Substitutions in a nanobody against a LysR substrate-binding domain

The target is a LysR substrate-binding domain-containing protein from Actinomycetes.

Target sequence: MSSALAAFVAPALPRLASSHPRLEVRVIEEESADCYKLLLCNEADLAVVLPTPHAPPVTDPRFDQQPLFDDPQDLLVARSHPLARREAVGLSEAASEKWIVKSHHNDTYPLLAAACAAAGFTPHVTHQVKEWYAVSAFVAQGLGVCLLPRLVPIPSKHAVVRLPLHGAPVPSRRFVTCTRRGSSGHPALLAALAALRETADSPTHE

Starting nanobody, numbered sequentially: QVQLVESGGGLVQPGRSLRLSCAASGYVSRFSLWAWYRQAPGKQRELVASIYGTSDTNYADSVKGRFTISRDNGKNTVYLQMNSLKPEDTAVYYCNVFSGEYWGQGTQVTVSS

Modelled complex:
């Protein structure tokens, strides 16, 4: 998940290097479902994941999963869209729009589907795109709307507006740290977990 | 991991005020989504208010202007100030954090003469 890497994994690495200069860190970017597999086959020691309905539950004895960070979802519209002048919107106000989504196997698609269902509609999906940069480009051209994680940066050259959601429960990406059960007592993992929490608590952008 | 304890509920007359508190133990990021929900007998649980960070708030239409959600900066406590209480506000009030992952046990609010 590239937005999680950019927002808090990458900033955590200098902190960890400063406090533990002999520690070697290798980062692998994967979707959350594959991160659990990497932990079990010892190809990873620590993962930052967005739990999906199909992910191992918090009670799974193979893992230790701890809360890290919430990432609220905003409605992304073209700057020319009628809603762009609003300070905030209810999700149901976009029920008749064309929707741009990431692939159905993506970690964030189930969150969109659940939020729209709770708001009383099924989104009319007209485009499926793999990367948030490309999603934003399509939205800027008036080809549809999307739910965009607040964590995801958008190029200033894309003519779009982020609108906070009101009225219904705010959909949010819930990030957790995940280690194999029993391994989190290792000094290197404790240091890495502490660095991630410091980054998640830092008010660097808001 | 995270335990939530609500307090401040009770029996009050219409038009009066109550302040609910929700205290968390364990790690809770400053960038966590907190919410108050309520459930009246025979009804579905409904959102009352939510806060992200310390100032990004959202309210149900039925309570807007009467209730205020707030969070202690530097502490793991969220409040719900409930003013101008009505009989319709009678419910068990629940807090949650981390987008609904952790829930408290609830505190009863009863508004009647």
């Amino acid at each position: 998940m590239s937005s999680a890497l950019a927002a808090f994994v990458a900033p955590a690495l200098p902190r960890l290097a400063s406090s533990h200069p002999r520690l070697e860190v290798r980062v692998i970017e994967e979707e959350s479902a594959d991160c659990y597999k990497l932990l079990l086959c010892n190809e990873a020691d620590l993962a930052v994941v967005l739990p999906t309905p199909h992910a191992p539950p918090v009670t799974d004895p193979r893992f230790d999963q701890q809360p890290l960070f919430d990432d609220p979802q905003d409605l992304l519209v073209a700057r020319s869209h009628p809603l762009a002048r609003r300070e905030a919107v209810g999700l149901s106000e976009a029920a008749s729009e064309k929707w741009i989504v990431k692939s159905h196997h993506n970690d964030t698609y189930p969150l969109l589907a659940a939020a729209c269902a709770a708001a009383g509609f099924t989104p009319h999906v007209t485009h499926q795109v793999k990367e948030w940069y490309a999603v934003s480009a399509f939205v800027a051209q008036g080809l549809g709307v999307c739910l965009l994680p607040r964590l995801v940066p958008i190029p200033s050259k894309h003519a779009v507006v982020r609108l906070p959601l009101h009225g219904a429960p705010v959909p949010s990406r819930r990030f957790v740290t995940c280690t194999r059960r029993g391994s989190s007592g290792h000094p290197a993992l404790l240091a890495a977990l502490a660095a991630l929490r410091e980054t998640a608590d830092s008010p660097t952008h808001e | 991991q995270v335990q939530l304890v609500e307090s401040g509920g009770g029996l009050v007359q219409p038009g009066r005020s109550l302040r609910l508190s929700c205290a968390a133990s364990g790690y809770v990021s400053r960038f966590s989504l907190w919410a108050w929900y309520r459930q009246a007998p025979g009804k579905q649980r409904e959102l009352v208010a939510s806060i992200y960070g310390t100032s990004d708030t959202n309210y149900a239409d039925s309570v807007k202007g009467r209730f205020t959600i707030s969070r202690d900066n530097g502490k793991n406590t969220v409040y719900l100030q409930m003013n101008s209480l009505k009989p319709e506000d009678t419910a068990v009030y629940y807090c949650n954090v981390f987008s609904g992952e952790y829930w408290g046990q609830g505190t009863q609010v009863t508004v009647s003469s």

All structures and binding effects described here are inferred by computation, not measured.

Trial 1. Once tyrosine 27 to glutamine and tyrosine 102 to phenylalanine are in the binder, predicted affinity is lower. Originally, Tyr27 in CDR1 lies against target Leu68 and Arg197 and hydrogen-bonds to Asp201, while Tyr102 in CDR3 rests on target Pro67. The variant cannot be placed reliably, so neither substitution can be singled out. The starting design remains the current lead.

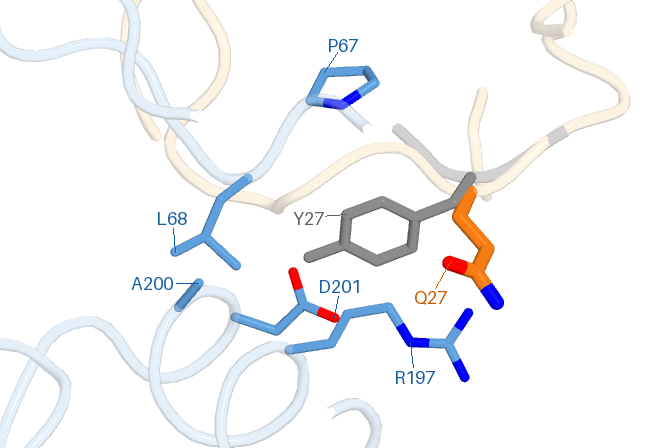
Tyrosine 27 to glutamine near target Leu68, Arg197 and Asp201, with the old side chain gray, the new one orange and target residues blue. Dashes in these pictures mark polar contacts in a single prediction; only those that persist from model to model count as bonds in the text.

Trial 2. When leucine 33 to isoleucine and phenylalanine 98 to tyrosine are applied, binding should strengthen greatly. Ile33 in CDR1 keeps leucine's backbone hydrogen bond and packing with target Asp70. In CDR3, Phe98 lies against target Pro67, Phe69, Asp70 and Arg174, whereas Tyr98 only grazes the last two. These contacts do not explain the gain. Both substitutions enter the current lead.

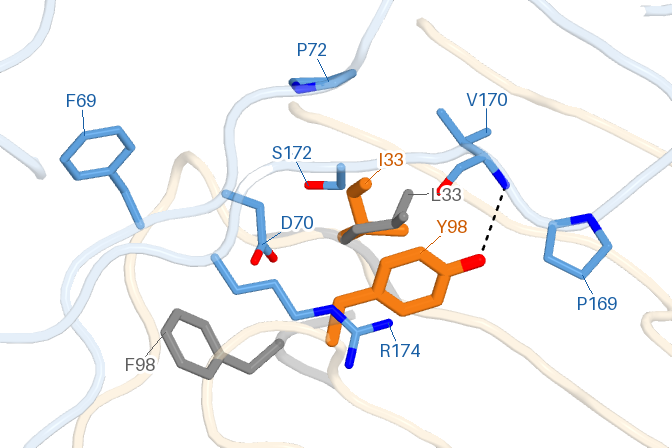
Leucine 33 to isoleucine and phenylalanine 98 to tyrosine near target Phe69, Asp70 and Arg174.

Trial 3. For the variant with serine 32 to histidine and tyrosine 59 to phenylalanine, predicted binding deteriorates. In CDR1, Ser32 only brushes target Asp70, while His32 hydrogen-bonds to the target's Leu68 backbone and meets Phe69. Either CDR2 ring at 59 just skims target Gly167. Binder Arg30 trades packing against target Asp201 for a bond to the Ser202 backbone. The contacts leave the decline unexplained, and the pair is dropped.

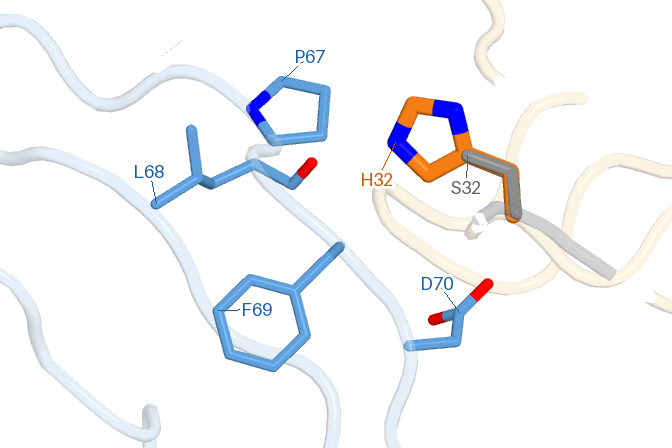
Serine 32 to histidine near target Leu68, Phe69 and Asp70.

Trial 4. Modeling suggests that, upon changing arginine 30 to histidine and asparagine 58 to tyrosine, the binder loses much of its affinity. His30 in CDR1 still holds target Asp201 but gives up Pro203. In CDR2, Asn58 hydrogen-bonds to the target backbone at Gly167 and Ala168, whereas Tyr58 merely leans on His166 and Gly167. Framework Tyr37 and Leu47 also lose target Pro169, so the bulky ring may unseat this loop, though His30 could contribute.

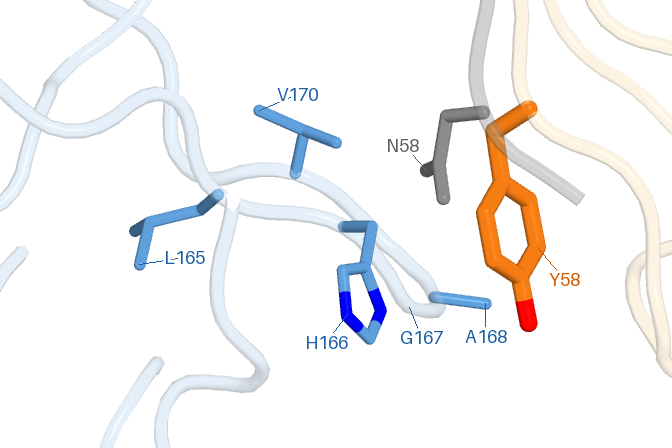
Asparagine 58 to tyrosine near target His166, Gly167 and Ala168.

Trial 5. With phenylalanine 31 to leucine in the sequence, affinity is expected to be higher. Both CDR1 residues make a backbone-to-backbone hydrogen bond with target Asp70 and touch Ala200, but leucine also reaches His205. A smaller, more flexible nonpolar side chain may fit better against these helical residues. Leu31 joins Ile33 and Tyr98 in the current lead.

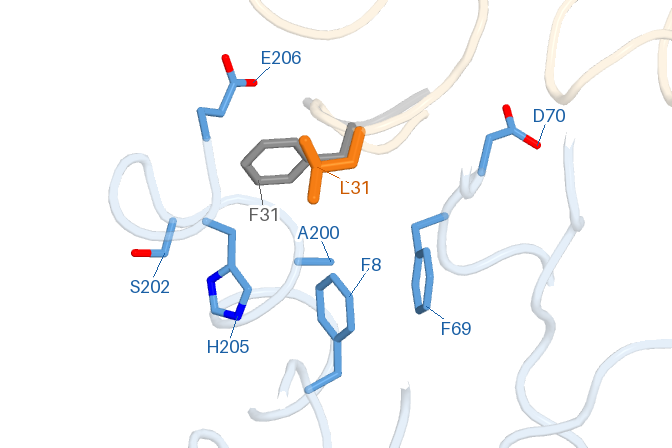
Phenylalanine 31 to leucine near target Asp70, Ala200 and His205.

Trial 6. When tyrosine 27 to isoleucine is applied, binding should weaken sharply. Tyr27 offers a flat face to target Leu68 and Arg197 and a hydrogen bond to Asp201. The variant has no dependable modeled position. Isoleucine, like the earlier glutamine, lacks the ring and its hydroxyl, which suggests that hydrophobicity alone is not enough here.

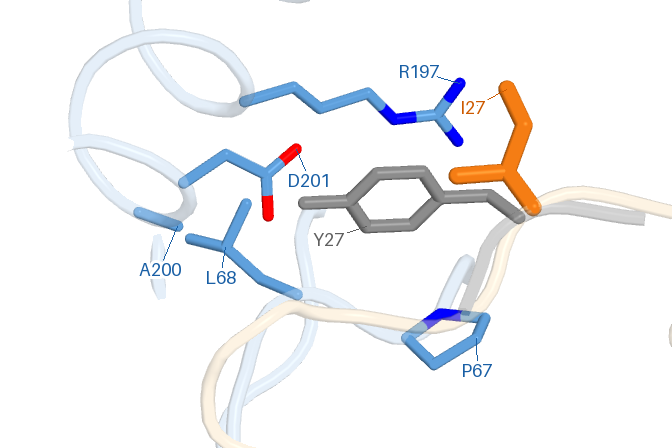
Tyrosine 27 to isoleucine, overlaid on the earlier pose near target Leu68, Arg197 and Asp201.

Trial 7. For the variant with threonine 54 to valine and tyrosine 98 to glycine, predicted binding deteriorates greatly. Valine lacks the hydroxyl with which Thr54 in CDR2 bonds to target Glu206, and makes no lasting contact. In the current lead, Tyr98 rests on target Pro67 and Phe69, while glycine only grazes Asp70 and Arg174. Binder Ser99 also loses its bond to target Asp70. Either substitution could be responsible.

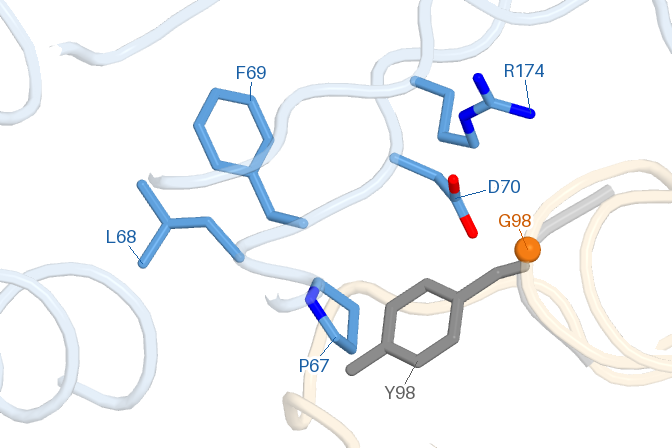
Tyrosine 98 to glycine near target Pro67, Phe69, Asp70 and Arg174.

Trial 8. Modeling suggests that changing glutamate 101 to alanine costs the binder much of its affinity. Glu101 in CDR3 lies against target Arg174 and forms a salt bridge with it. Alanine is short and uncharged, and the resulting complex is too uncertain to read. The charge pair probably helps anchor CDR3.

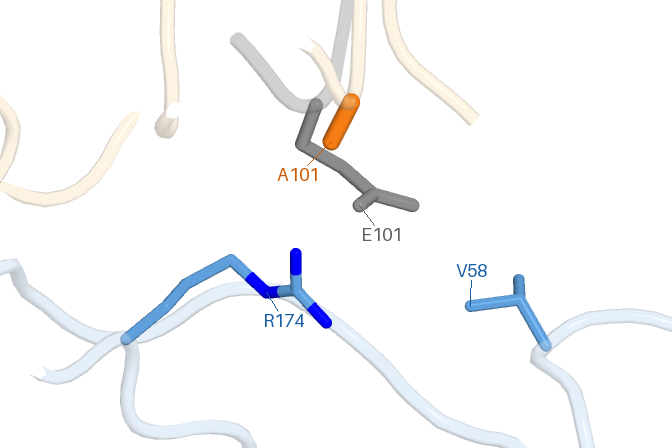
Glutamate 101 to alanine, overlaid on the earlier pose near target Val58 and Arg174.

Trial 9. Once tyrosine 52 to serine and tyrosine 98 to tryptophan are present, predicted affinity is far lower. Tyr52 in CDR2 hydrogen-bonds to the target's Asp70 backbone and lies against Asp70, Pro72 and Arg150, while Tyr98 covers target Pro67 and Phe69. No trustworthy arrangement emerges for the variant. Serine is probably too short to replace Tyr52, but this trial cannot separate that from the larger ring at 98.

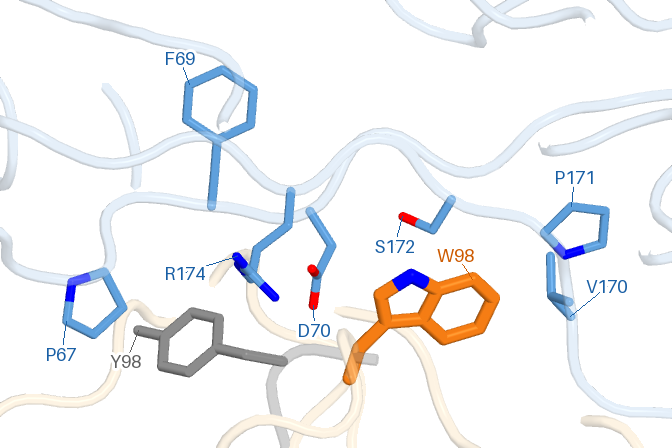
Tyrosine 98 to tryptophan, overlaid on the earlier pose near target Pro67, Phe69 and Asp70.

Trial 10. When leucine 31 to isoleucine and tyrosine 52 to glycine are applied, binding should weaken severely. Glycine removes the ring that spans target Asp70, Pro72 and Arg150. Isoleucine branches closer to the backbone than Leu31, which might disturb the fit against target Ala200 and His205. With the variant's placement unresolved, both explanations remain open.

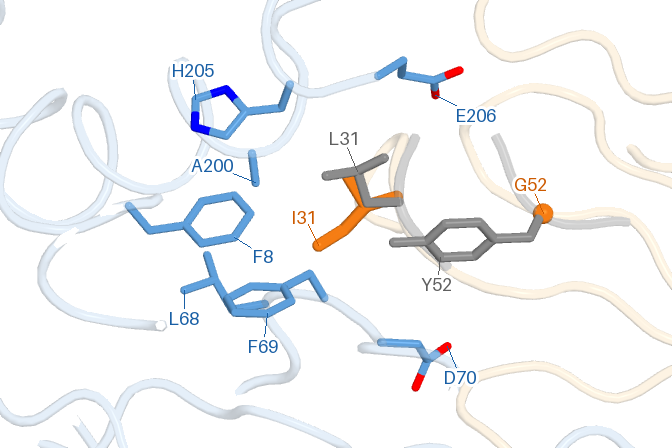
Leucine 31 to isoleucine and tyrosine 52 to glycine, overlaid on the earlier pose near target Asp70, Ala200 and His205.

Trial 11. For the tyrosine 52 to arginine variant, predicted binding deteriorates greatly. Arg52 keeps the bond to the target's Asp70 backbone and the contact with Pro72, but puts a positive charge near Arg150. The binder moves, with Tyr98 leaving target Pro67 and Glu101 losing its packing against target Arg174. Repulsion is a plausible cause, and together with the serine and glycine variants this suggests a need for a large, neutral side chain.

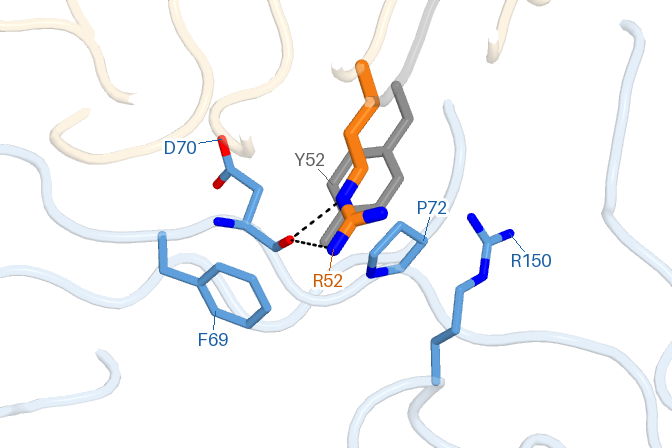
Tyrosine 52 to arginine near target Asp70, Pro72 and Arg150.

Trial 12. Modeling suggests that, upon changing leucine 31 to serine and tyrosine 98 to tryptophan, the binder roughly retains its affinity. Ser31 keeps the backbone bond to target Asp70 and loses His205, but touches Phe69 and bonds to the Ala200 backbone. Trp98 extends tyrosine's contacts to target Leu68 and Asp70. Tryptophan is thus tolerated in this pairing, which points toward Ser52 as the problem in trial 9. The current lead is unchanged.

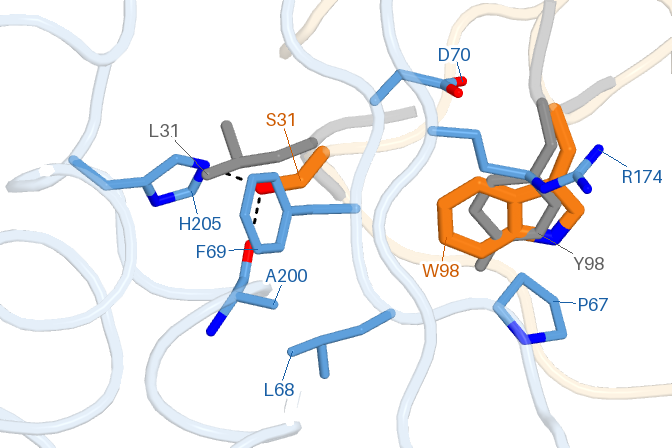
Leucine 31 to serine and tyrosine 98 to tryptophan near target Pro67, Phe69, Asp70 and Ala200.

Trial 13. With asparagine 58 to glycine in the sequence, affinity is expected to be much lower. Glycine loses asparagine's packing against target His166 and its bonds to the Gly167 and Ala168 backbone. As in trial 4, binder Tyr37 and Leu47 lose target Pro169. Since both a larger and a smaller residue give this pattern, the asparagine amide probably holds the target loop against the framework.

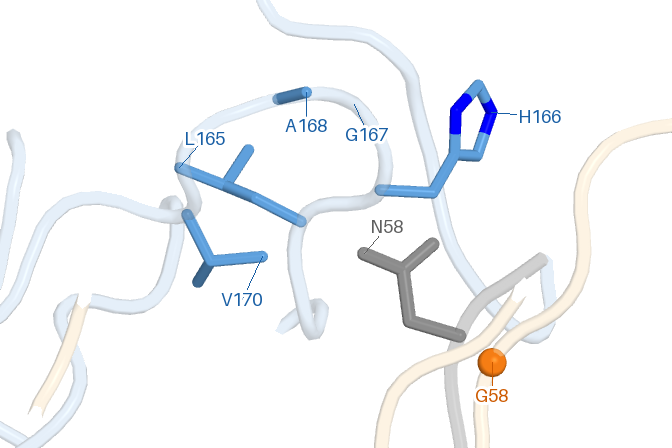
Asparagine 58 to glycine near target His166, Gly167 and Ala168.

Trial 14. When tyrosine 27 to arginine is applied, binding should weaken sharply. Arginine could in principle pair with target Asp201, yet it makes no persistent contact, and tyrosine's hold on Leu68, Arg197 and Asp201 disappears. The binder repositions, and even Ser99 in CDR3 loses its bond to target Asp70. As with glutamine and isoleucine, the missing phenol ring is a likely reason.

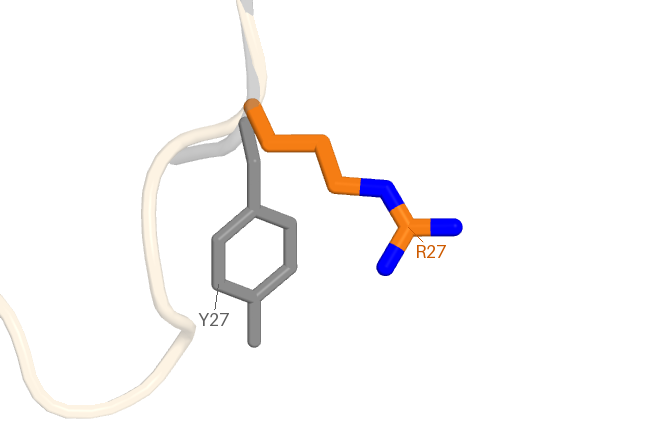
Tyrosine 27 to arginine, with the old binder overlaid on the new pose and no target residue close enough to draw.

Trial 15. For the tyrosine 102 to phenylalanine variant, predicted binding stays about the same. Either ring rests on target Pro67, so the hydroxyl appears dispensable. This makes Gln27 the likelier cause of the decline in trial 1. The current lead keeps Tyr102.

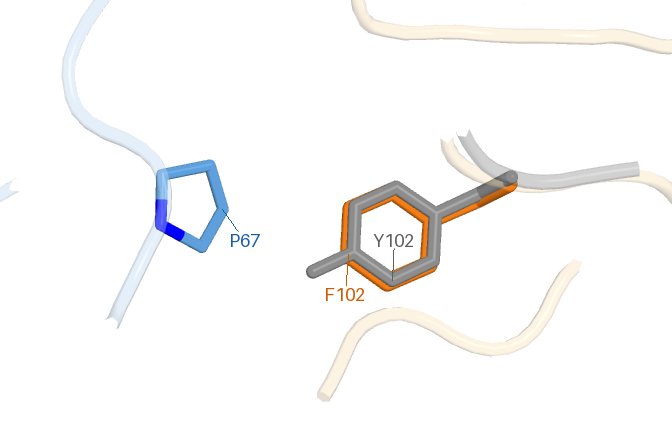
Tyrosine 102 to phenylalanine beside target Pro67.

Trial 16. Modeling suggests that, upon changing leucine 31 to aspartate and tyrosine 102 to phenylalanine, the binder loses much of its affinity. The variant has no credible placement to compare with the contacts of Leu31 at target Ala200 and His205 or Tyr102 at target Pro67. Phe102 alone is neutral, so Asp31 is the probable cause. A site that accepts leucine, and serine in trial 12, may reject a negative charge near target Asp70 and Glu206.

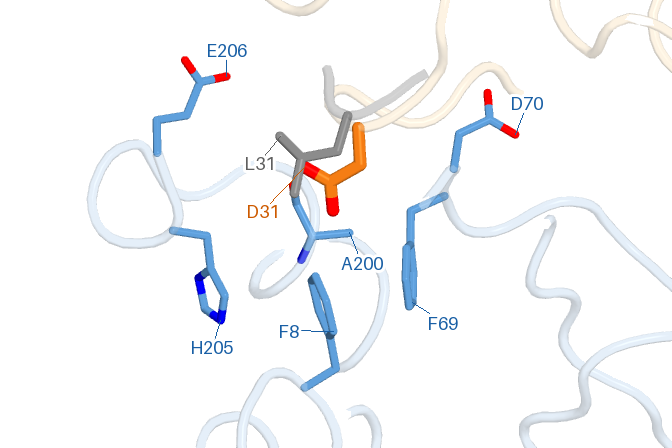
Leucine 31 to aspartate, overlaid on the earlier pose near target Asp70, Ala200, His205 and Glu206.

Trial 17. Once serine 99 to tyrosine is in the sequence, predicted affinity is lower. Ser99 in CDR3 hydrogen-bonds to target Asp70, whereas tyrosine lies against Ser172 instead. Binder Tyr27 also loses contact with target Leu68. The added bulk apparently does not repay the loss of a short, well-placed polar group.

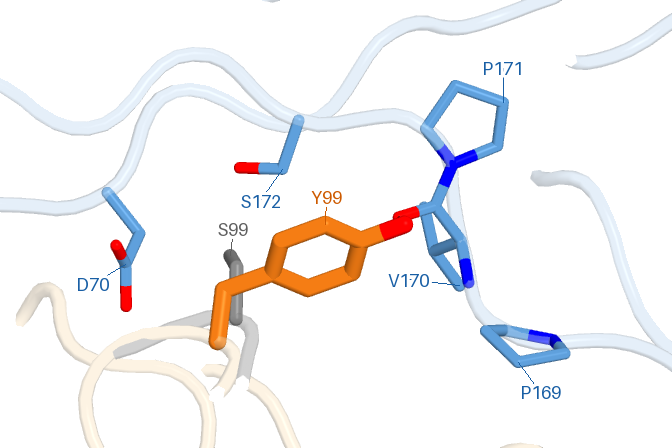
Serine 99 to tyrosine near target Asp70 and Ser172.

Trial 18. When leucine 31 to isoleucine and tyrosine 102 to glutamine are applied, binding should weaken greatly. Glutamine removes the ring that rests on target Pro67, and isoleucine reshapes the side chain facing Ala200 and His205. The variant's position is uncertain. Ile31 also accompanies the large loss in trial 10, but it is never tested alone, so its share is unknown.

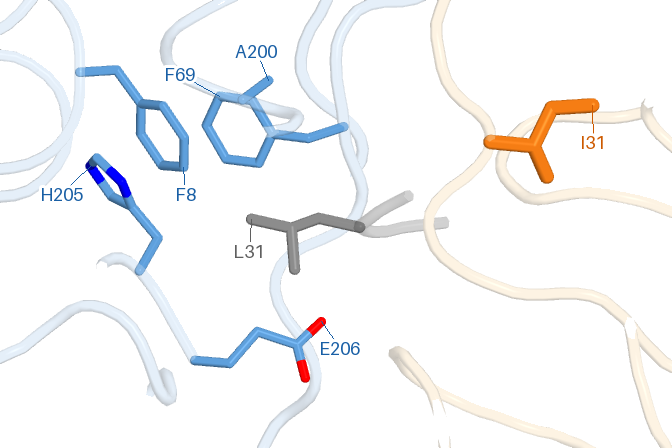
Leucine 31 to isoleucine, overlaid on the earlier pose near target Phe69, Ala200 and His205.

The best design overall comes from trial 5 and carries Leu31, Ile33 and Tyr98. It has a confidently modeled interface and is predicted to bind far better than the starting nanobody.

Final sequence: QVQLVESGGGLVQPGRSLRLSCAASGYVSRLSIWAWYRQAPGKQRELVASIYGTSDTNYADSVKGRFTISRDNGKNTVYLQMNSLKPEDTAVYYCNVYSGEYWGQGTQVTVSS

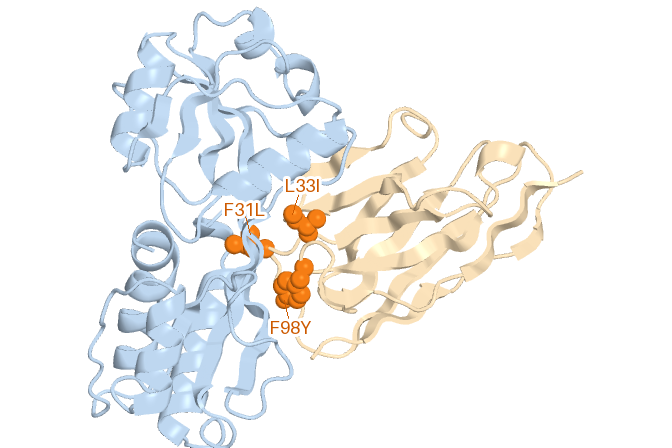
The final complex, with the target pale blue, the binder pale orange and the side chains that differ from the start as orange spheres.

The predictions favor a binder centered on target Asp70, which hydrogen-bonds with binder positions 31, 33, 52 and 99. They favor leucine over phenylalanine at 31, facing target Ala200 and His205, and a small hydroxyl side chain at 99. Ile33 and Tyr98 are favored as a pair, with their separate contributions unknown.

Around this center, the predictions favor tyrosine at 27 for target Leu68, Arg197 and Asp201, and tyrosine at 52 for target Pro72 and Arg150. They also favor asparagine at 58 for the target's Gly167 and Ala168 backbone, and glutamate at 101 for target Arg174. Aromatic rings suit target Pro67 and Phe69, with some latitude: phenylalanine serves at 102, and tryptophan at 98 alongside Ser31.

The predictions argue against removing the rings at 27 or 52, placing a positive charge beside target Arg150, putting aspartate at 31, enlarging Ser99, or giving up the polar anchors at 58 and 101.